# Side chains at the interface of a minibinder and a YqaJ domain

Let us begin with a phenylalanine. It sat on a helix near the C-terminus of our target, a YqaJ viral recombinase domain-containing protein from Eumetazoa, surrounded by side chains from a three-helix minibinder of 63 residues. The structures and binding effects here were all computed, and experiments might show something different.

Here is the target: MLNSIFENQDLSKVKSINHGKMKEKIARMTYAHKMQNKQKHFAVFDAGITVSPSTPYLAASPDGKIFDPSGSSKYGLLEIKCPFSKKDETLEQAAADPNFYLKLNEDGNFYLKSEHRSGYFAQVQGQLALTGLEWCDFCVYLSQSNEMCVDRIYFDQDYWSQELFPKLKEFYMKHALPFLVEREHDI

And here is the starting binder: MSEEELRRRLREIFRELKPRAELYFGPDAAAFKVFMIVGARLLARGLRRAAELFIEVVEREER

Backbone model:
Amino acid sequence: MLNSIFENQDLSKVKSINHGKMKEKIARMTYAHKMQNKQKHFAVFDAGITVSPSTPYLAASPDGKIFDPSGSSKYGLLEIKCPFSKKDETLEQAAADPNFYLKLNEDGNFYLKSEHRSGYFAQVQGQLALTGLEWCDFCVYLSQSNEMCVDRIYFDQDYWSQELFPKLKEFYMKHALPFLVEREHDI
Amino acid sequence: MSEEELRRRLREIFRELKPRAELYFGPDAAAFKVFMIVGARLLARGLRRAAELFIEVVEREER
């Protein structure tokens, strides 16, 4: 039987999902090659699911783990985004859109907005908090234009402890846990 | 239980929790926050394969 072809599904949504999965593999290889040109011992590893003992009700699944011997903190995380809506644009065009999560700074570097509705900054900070690593390479790959940028984002302890974690804990305790207790018996 | 049935049940959990997360946090990144919580619960129960399948469910439901 042909997968999903004859379902009354949004074919555009299916194409977007498949595009992202396929392009993440290409982006990961392109990233590794780019960074290995700068540091020959640079390596990318699979990450798996991580849970911190101090916050056992939260898990993370980063896209990868990195070994970069260039600096004092040699291990970090990798997070890859392949935005479908911007796949044909240059990085400059994408970052010029005030609604997009990237911005171009005065030094010519692209960076992730810390306050954006995408929630990607929160995702990066949460993954760093749970893994105990100090930085994450946030990699954006525009798959048709073949443009890539990397923003190395460092863990922000104050943001995590004062803004993100309290809200996650409250949502867990008040909203998620009561629901899950009633539903997880089916799993 | 088959993986297909497990995936279906995990999808139901996601579809119920995501709107609640959207109401609480806003719509962006709500799926990630749902994953953080549900994934941890599954791992705490020793259900690593279910947690891995839940990643796939979240990714597919996110468009």

That phenylalanine was the target's Phe171. Each design was made from the best one so far, which I will call the template, and was judged against it.

## Helix 2 and its neighbours

After F32Y, M36L and L47Q, the binder was predicted to hold the target more loosely than the starting template did. In binder helix 2, Met36 had reached among the target's Leu58, Gly126, Leu130 and Leu168. Leucine kept a backbone hydrogen bond to target Ala59, but of that group it retained only Leu168. Binder Tyr32 lost target Gln127, while position 47 stayed peripheral. A shorter, branched residue may have filled the pocket less well, though the mutations were not separated.

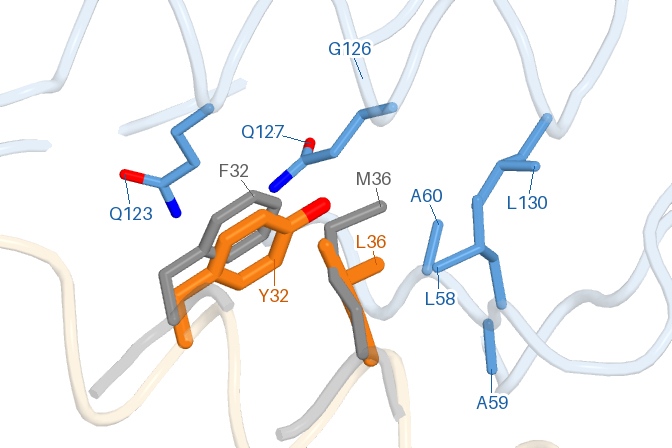
M36L and F32Y, with old side chains in gray, new ones in orange, and target residues including Leu58, Gln123 and Leu130 in blue. The close-ups each come from a single predicted structure, whose polar contacts are dashed; the text goes by what most predictions agree on, which may be fewer bonds.

Carrying F32I, F35Q and F54A, the binder formed a far weaker predicted interaction, with no reliable placement on the target. Its Phe32 had rested against target Gln123 and Gln127, and its Phe35 against target Ala60 and Ser61. The binder's Phe54 had made no lasting contact, so the loss could reflect the fold as well as the interface.

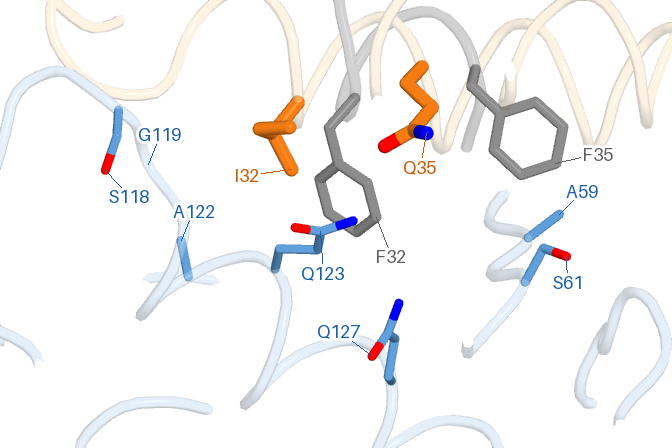
F32I and F35Q with target Ser61, Gln123 and Gln127.

The R48I mutation hurt predicted binding. Arg48, in binder helix 3, had only grazed target Ile49, and isoleucine found no steady partner. Binder Arg63 also left target Lys13, but these small shifts did not clearly explain the result.

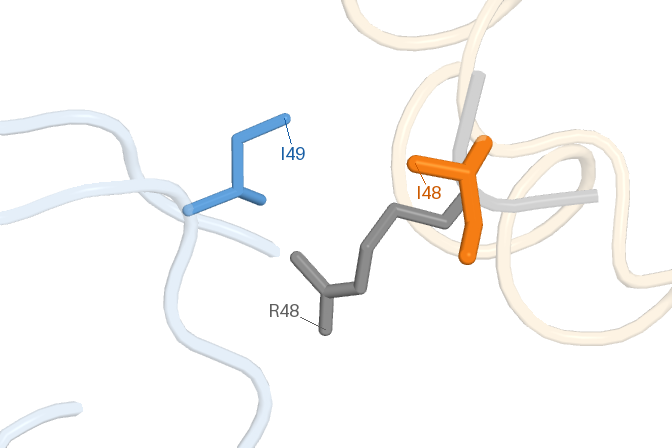
R48I beside target Ile49.

With L17V, R48T and E59W applied, modelled binding was reduced. Leu17, in binder helix 1, had spanned target Ala176, Phe179 and Leu180, whereas the shorter valine reached only Phe179. Binder Thr48 made no steady contact. The new tryptophan lay along target Ile17, Gly20, Lys21 and Glu24, so added contact in one place did not guarantee a better design.

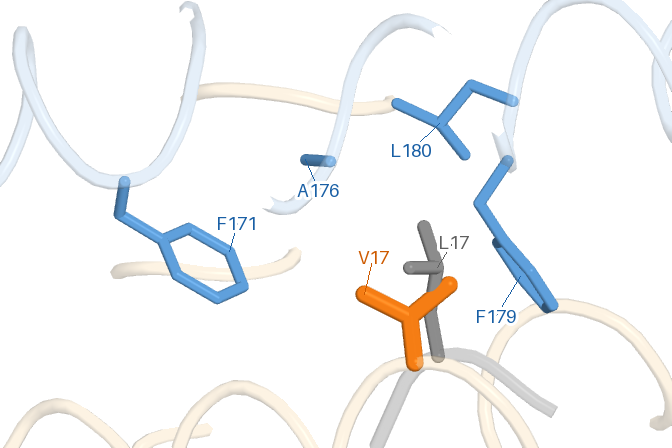
L17V with target Phe171, Ala176, Phe179 and Leu180.

Due to F25E and I37M, the computed interaction was severely undermined, and no dependable bound structure emerged. Phe25, in the loop before binder helix 2, had covered target Lys167, Leu168 and Phe171, while binder Ile37 had met target Phe171, Tyr172 and Ala176. A charge on this largely oily surface was plausibly costly, although methionine may have contributed.

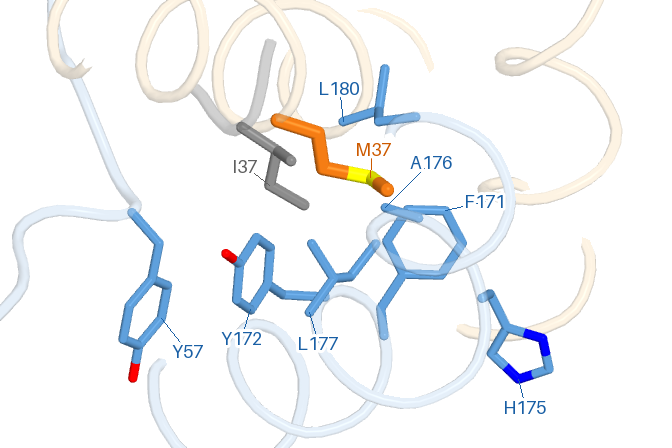
I37M, laid onto the template's pose, with target Phe171, Tyr172 and Ala176.

## Along helix 2 and out to the rim

After R41Y, the binder was predicted to grip the target more tightly than the template did. Arg41, late in binder helix 2, had formed a salt bridge with target Glu184. Tyrosine instead lay against target Leu177 and Leu180 and hydrogen-bonded to the Leu180 backbone. Covering nonpolar surface while satisfying a polar group was apparently worth more than the charge pair. This design became the template.

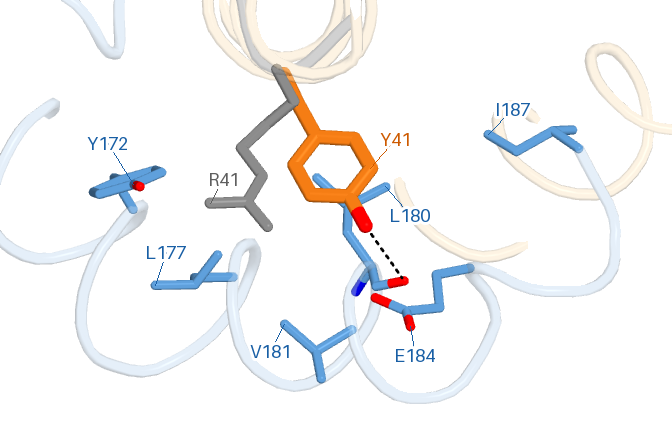
R41Y with target Leu177, Leu180 and Glu184.

Carrying R20E, A29S and A40S, the binder had a much weaker modelled interaction and could not be placed with confidence. Its Arg20 had leaned on target Phe179, and its Ala29 on target Gly119. Binder Ala40 had nestled against target Tyr57, Leu58 and Ala59, where a hydroxyl might be hard to accommodate, but any of the three mutations could have been responsible.

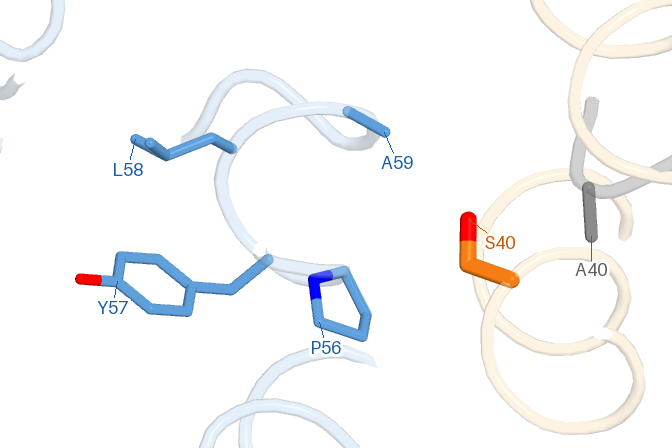
A40S with target Pro56, Tyr57, Leu58 and Ala59.

The L43F mutation was predicted to hurt binding. Leu43, in binder helix 2, had touched target Ile49, and phenylalanine met target Val51 instead. Both side chains are hydrophobic, which suggested that shape mattered against this loop.

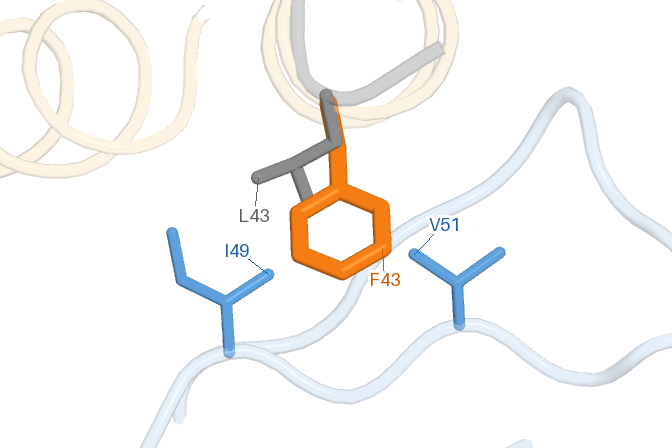
L43F with target Ile49 and Val51.

With A21S, Y24N and M36D applied, expected binding was greatly reduced, leaving no trustworthy pose. The binder's Ala21 and Tyr24 had both touched target Phe171, and the tyrosine had hydrogen-bonded to target Glu170. All three mutations made packing positions more polar, and aspartate would probably be expensive to bury where methionine had been.

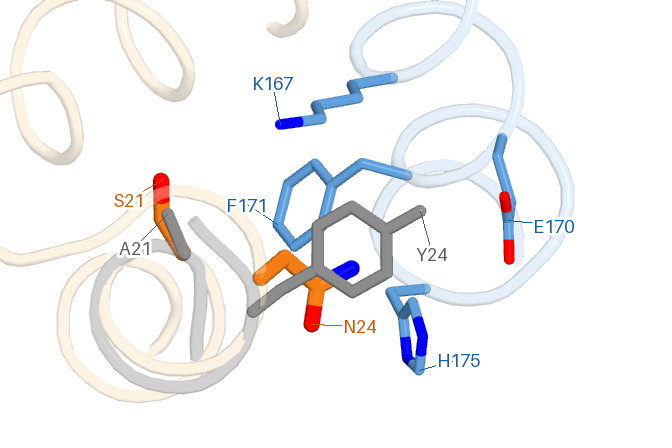
Y24N and A21S, laid onto the template's pose, with target Lys167, Glu170, Phe171 and His175.

Under L6I, the predicted interaction was essentially undisturbed. Leu6, early in binder helix 1, had touched the target's terminal Ile187. Isoleucine let that contact lapse, suggesting it was worth little. The template kept its leucine.

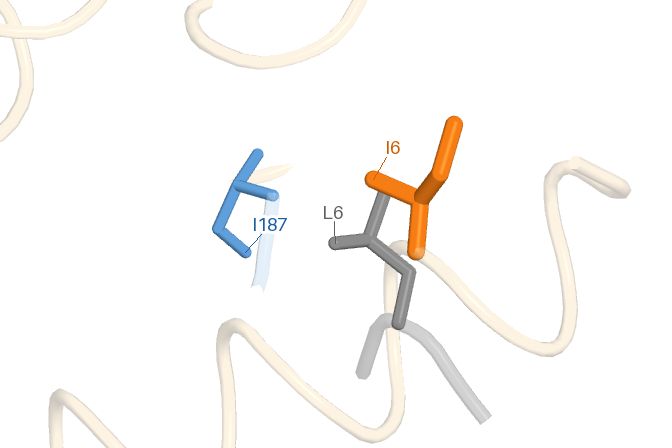
L6I beside target Ile187.

After G26S and R60E, the binder was predicted to hold on far more tightly than the template did. In binder helix 3, Glu60 settled against target Ile17, which arginine had only brushed. A negative charge may have suited that target helix, which also carried Lys13 and Lys21. Binder Ser26 made no steady contact, but nearby Ala29 gained a backbone hydrogen bond to target Arg117, perhaps through a change in loop shape. Neither mutation was tested alone, and both joined R41Y in the template.

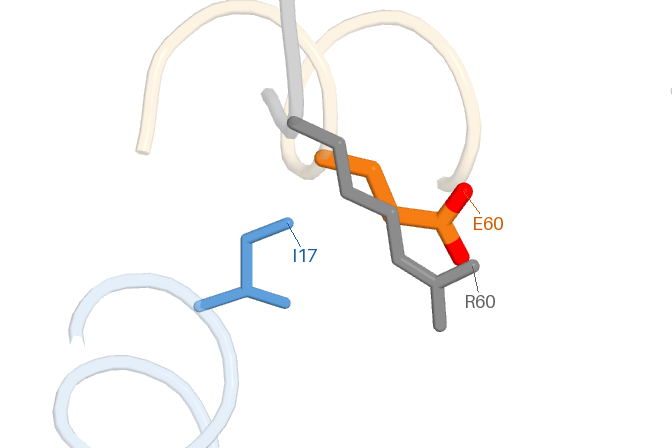
R60E beside target Ile17.

## The aromatic contacts and the turn into helix 2

Carrying I13V and Y24A, the binder formed a far weaker computed interaction than the new template. Its Val13 kept target Phe179 but lost Ile187. Alanine at binder position 24 gave up the packing against target Lys167 and Glu170, along with the hydrogen bond, and scarcely reached Phe171. The missing ring seemed the likelier cause, though it was not isolated.

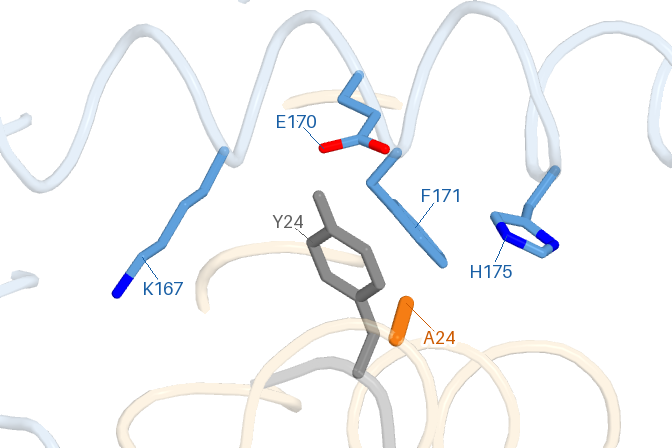
Y24A with target Lys167, Glu170, Phe171 and His175.

Together, Y24M, F35L and A40L badly hurt predicted binding, and the complex had no convincing arrangement. The binder lost the rings that had faced target Phe171 and Ser61, and gained bulk where alanine had fitted against target Tyr57, Leu58 and Ala59. Lost packing and crowding were both plausible explanations.

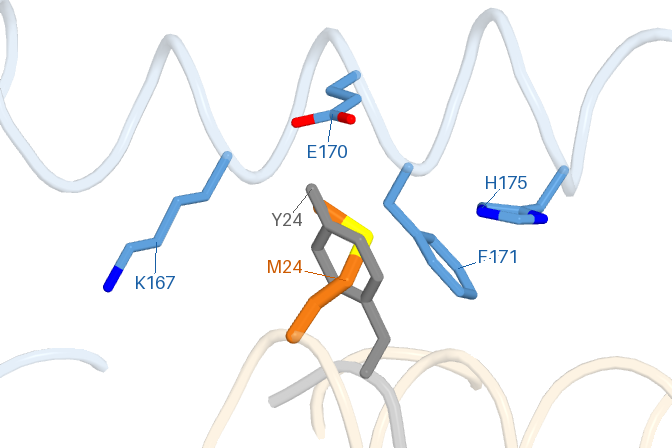
Y24M with target Lys167, Glu170, Phe171 and His175.

With F35K applied, modelled binding was sharply reduced. The binder's Phe35 had lain over target Ala60 and Ser61, whereas lysine found no lasting partner. Binder Leu17 also lost target Phe171 and Ala176. In this template, the flat ring seemingly helped seat the binder in a way that a flexible, charged chain did not.

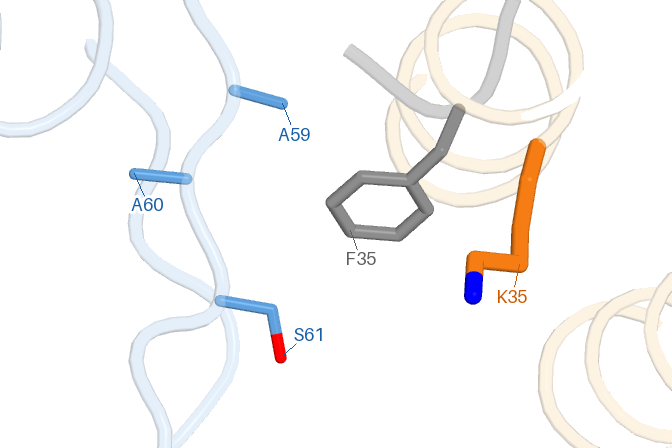
F35K with target Ala59, Ala60 and Ser61.

Due to M36E, V38A and I55L, the predicted interaction was heavily undermined. Binder Glu36 kept the backbone hydrogen bond to target Ala59 but none of methionine's packing. The other mutations looked milder: binder Ala38 still touched target Leu180, and binder Leu55 kept target Ile49 while losing Ser61. Once more, the pocket appeared to prefer a long, uncharged side chain.

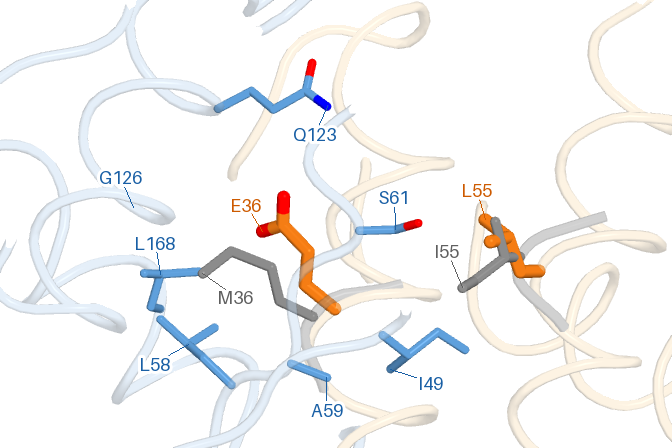
M36E and I55L with target Ile49, Leu58, Ala59, Ser61 and Leu168.

After K33A, the binder was expected to hold on about as tightly as the template did. Lys33, in binder helix 2, had rested on target Leu168, which alanine only skimmed. Meanwhile, binder Tyr24 switched its hydrogen bond from target Glu170 to His175. The lysine seemed dispensable, but the template stayed unchanged.

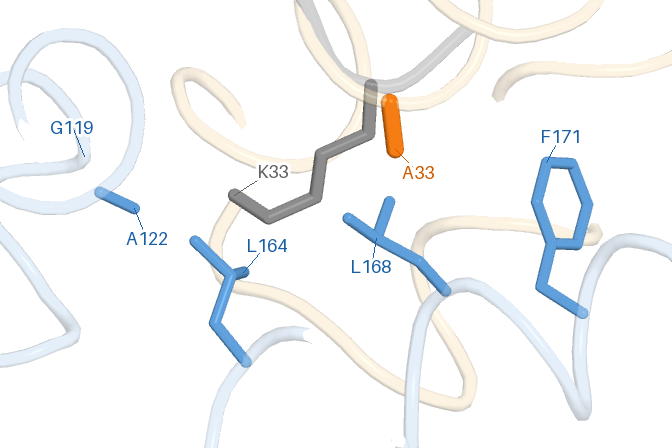
K33A with target Leu164, Leu168 and Phe171.

Carrying F25D and A29G, the binder made a much weaker predicted interaction. Its Asp25 gained a salt bridge with target Lys167 but abandoned Leu168 and Phe171. Binder Gly29 lost the backbone hydrogen bond to target Arg117 and may have loosened the helix. The new charge pair evidently could not offset these losses.

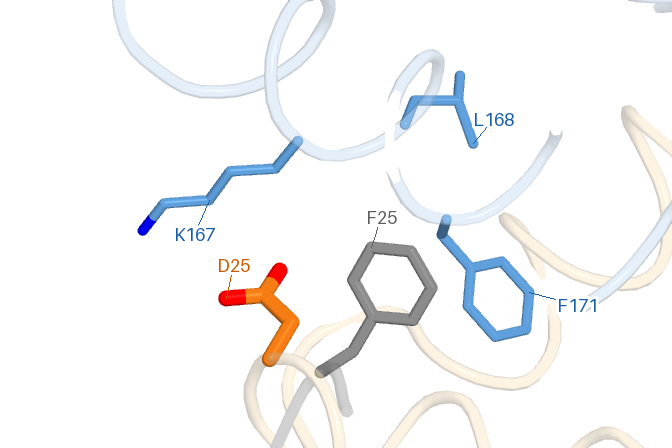
F25D with target Lys167, Leu168 and Phe171.

The combination of D28G, K33A and F35K helped predicted binding. That deserves a pause, because on this same template K33A alone had been neutral and F35K alone very unfavorable. Binder Gly28 formed a backbone hydrogen bond with target Arg117, which aspartate had hardly touched, while binder Ala33 and Lys35 made only glancing contacts. The binder's Tyr24 also hydrogen-bonded to target His175, and its Phe25 reached target Leu164. Glycine may have let helix 2 sit differently and depend less on the ring at position 35. It was never tested alone, however, so the credit belonged to the trio, and all three were carried forward.

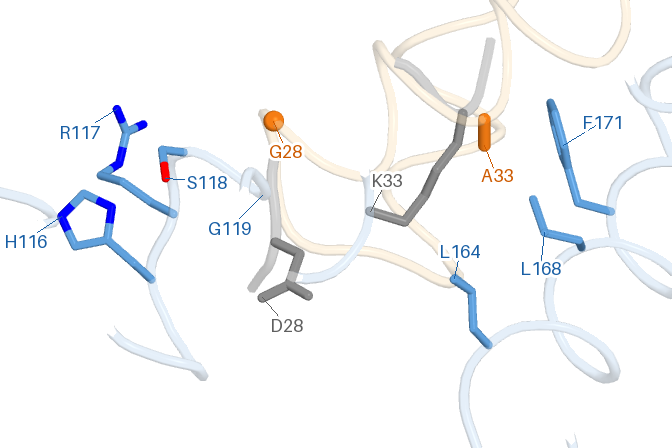
K33A and D28G with target His116, Arg117, Leu164 and Leu168.

## The whole interface

That last design was the best overall, with far better predicted binding than the start. It carried G26S, D28G, K33A, F35K, R41Y and R60E.

Here is its sequence: MSEEELRRRLREIFRELKPRAELYFSPGAAAFAVKMIVGAYLLARGLRRAAELFIEVVEEEER

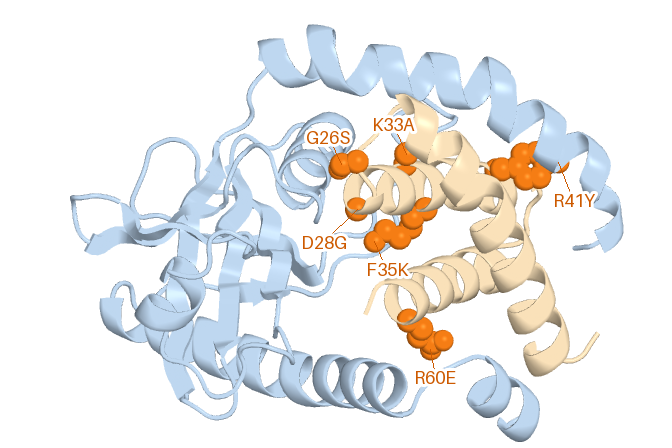
The final complex, with the target in pale blue, the binder in pale orange, and side chains that differ from the start as orange spheres.

So what did this target want? Around its Leu168 and Phe171, the predictions favored aromatic rings at binder positions 24 and 25. Along binder helix 2, they favored phenylalanine at 32, a long nonpolar methionine at 36, isoleucine at 37 and a small alanine at 40. Those preferences were inferred from combined mutations. Single mutations gave firmer support to tyrosine at 41 against target Leu180, leucine at 43 against target Ile49 and, for unclear reasons, arginine at 48.

At the edges, the predictions favored binder Ser26 together with Glu60, which formed a salt bridge with target Lys21 in the final complex. They also favored designs whose backbone hydrogen-bonded to target Arg117. They went against designs that put acidic residues at binder positions 25 or 36, shortened Leu17 or enlarged Ala40. Replacing the binder's Phe35 was tolerated only alongside D28G and K33A, so without those partners the predictions favored keeping the ring.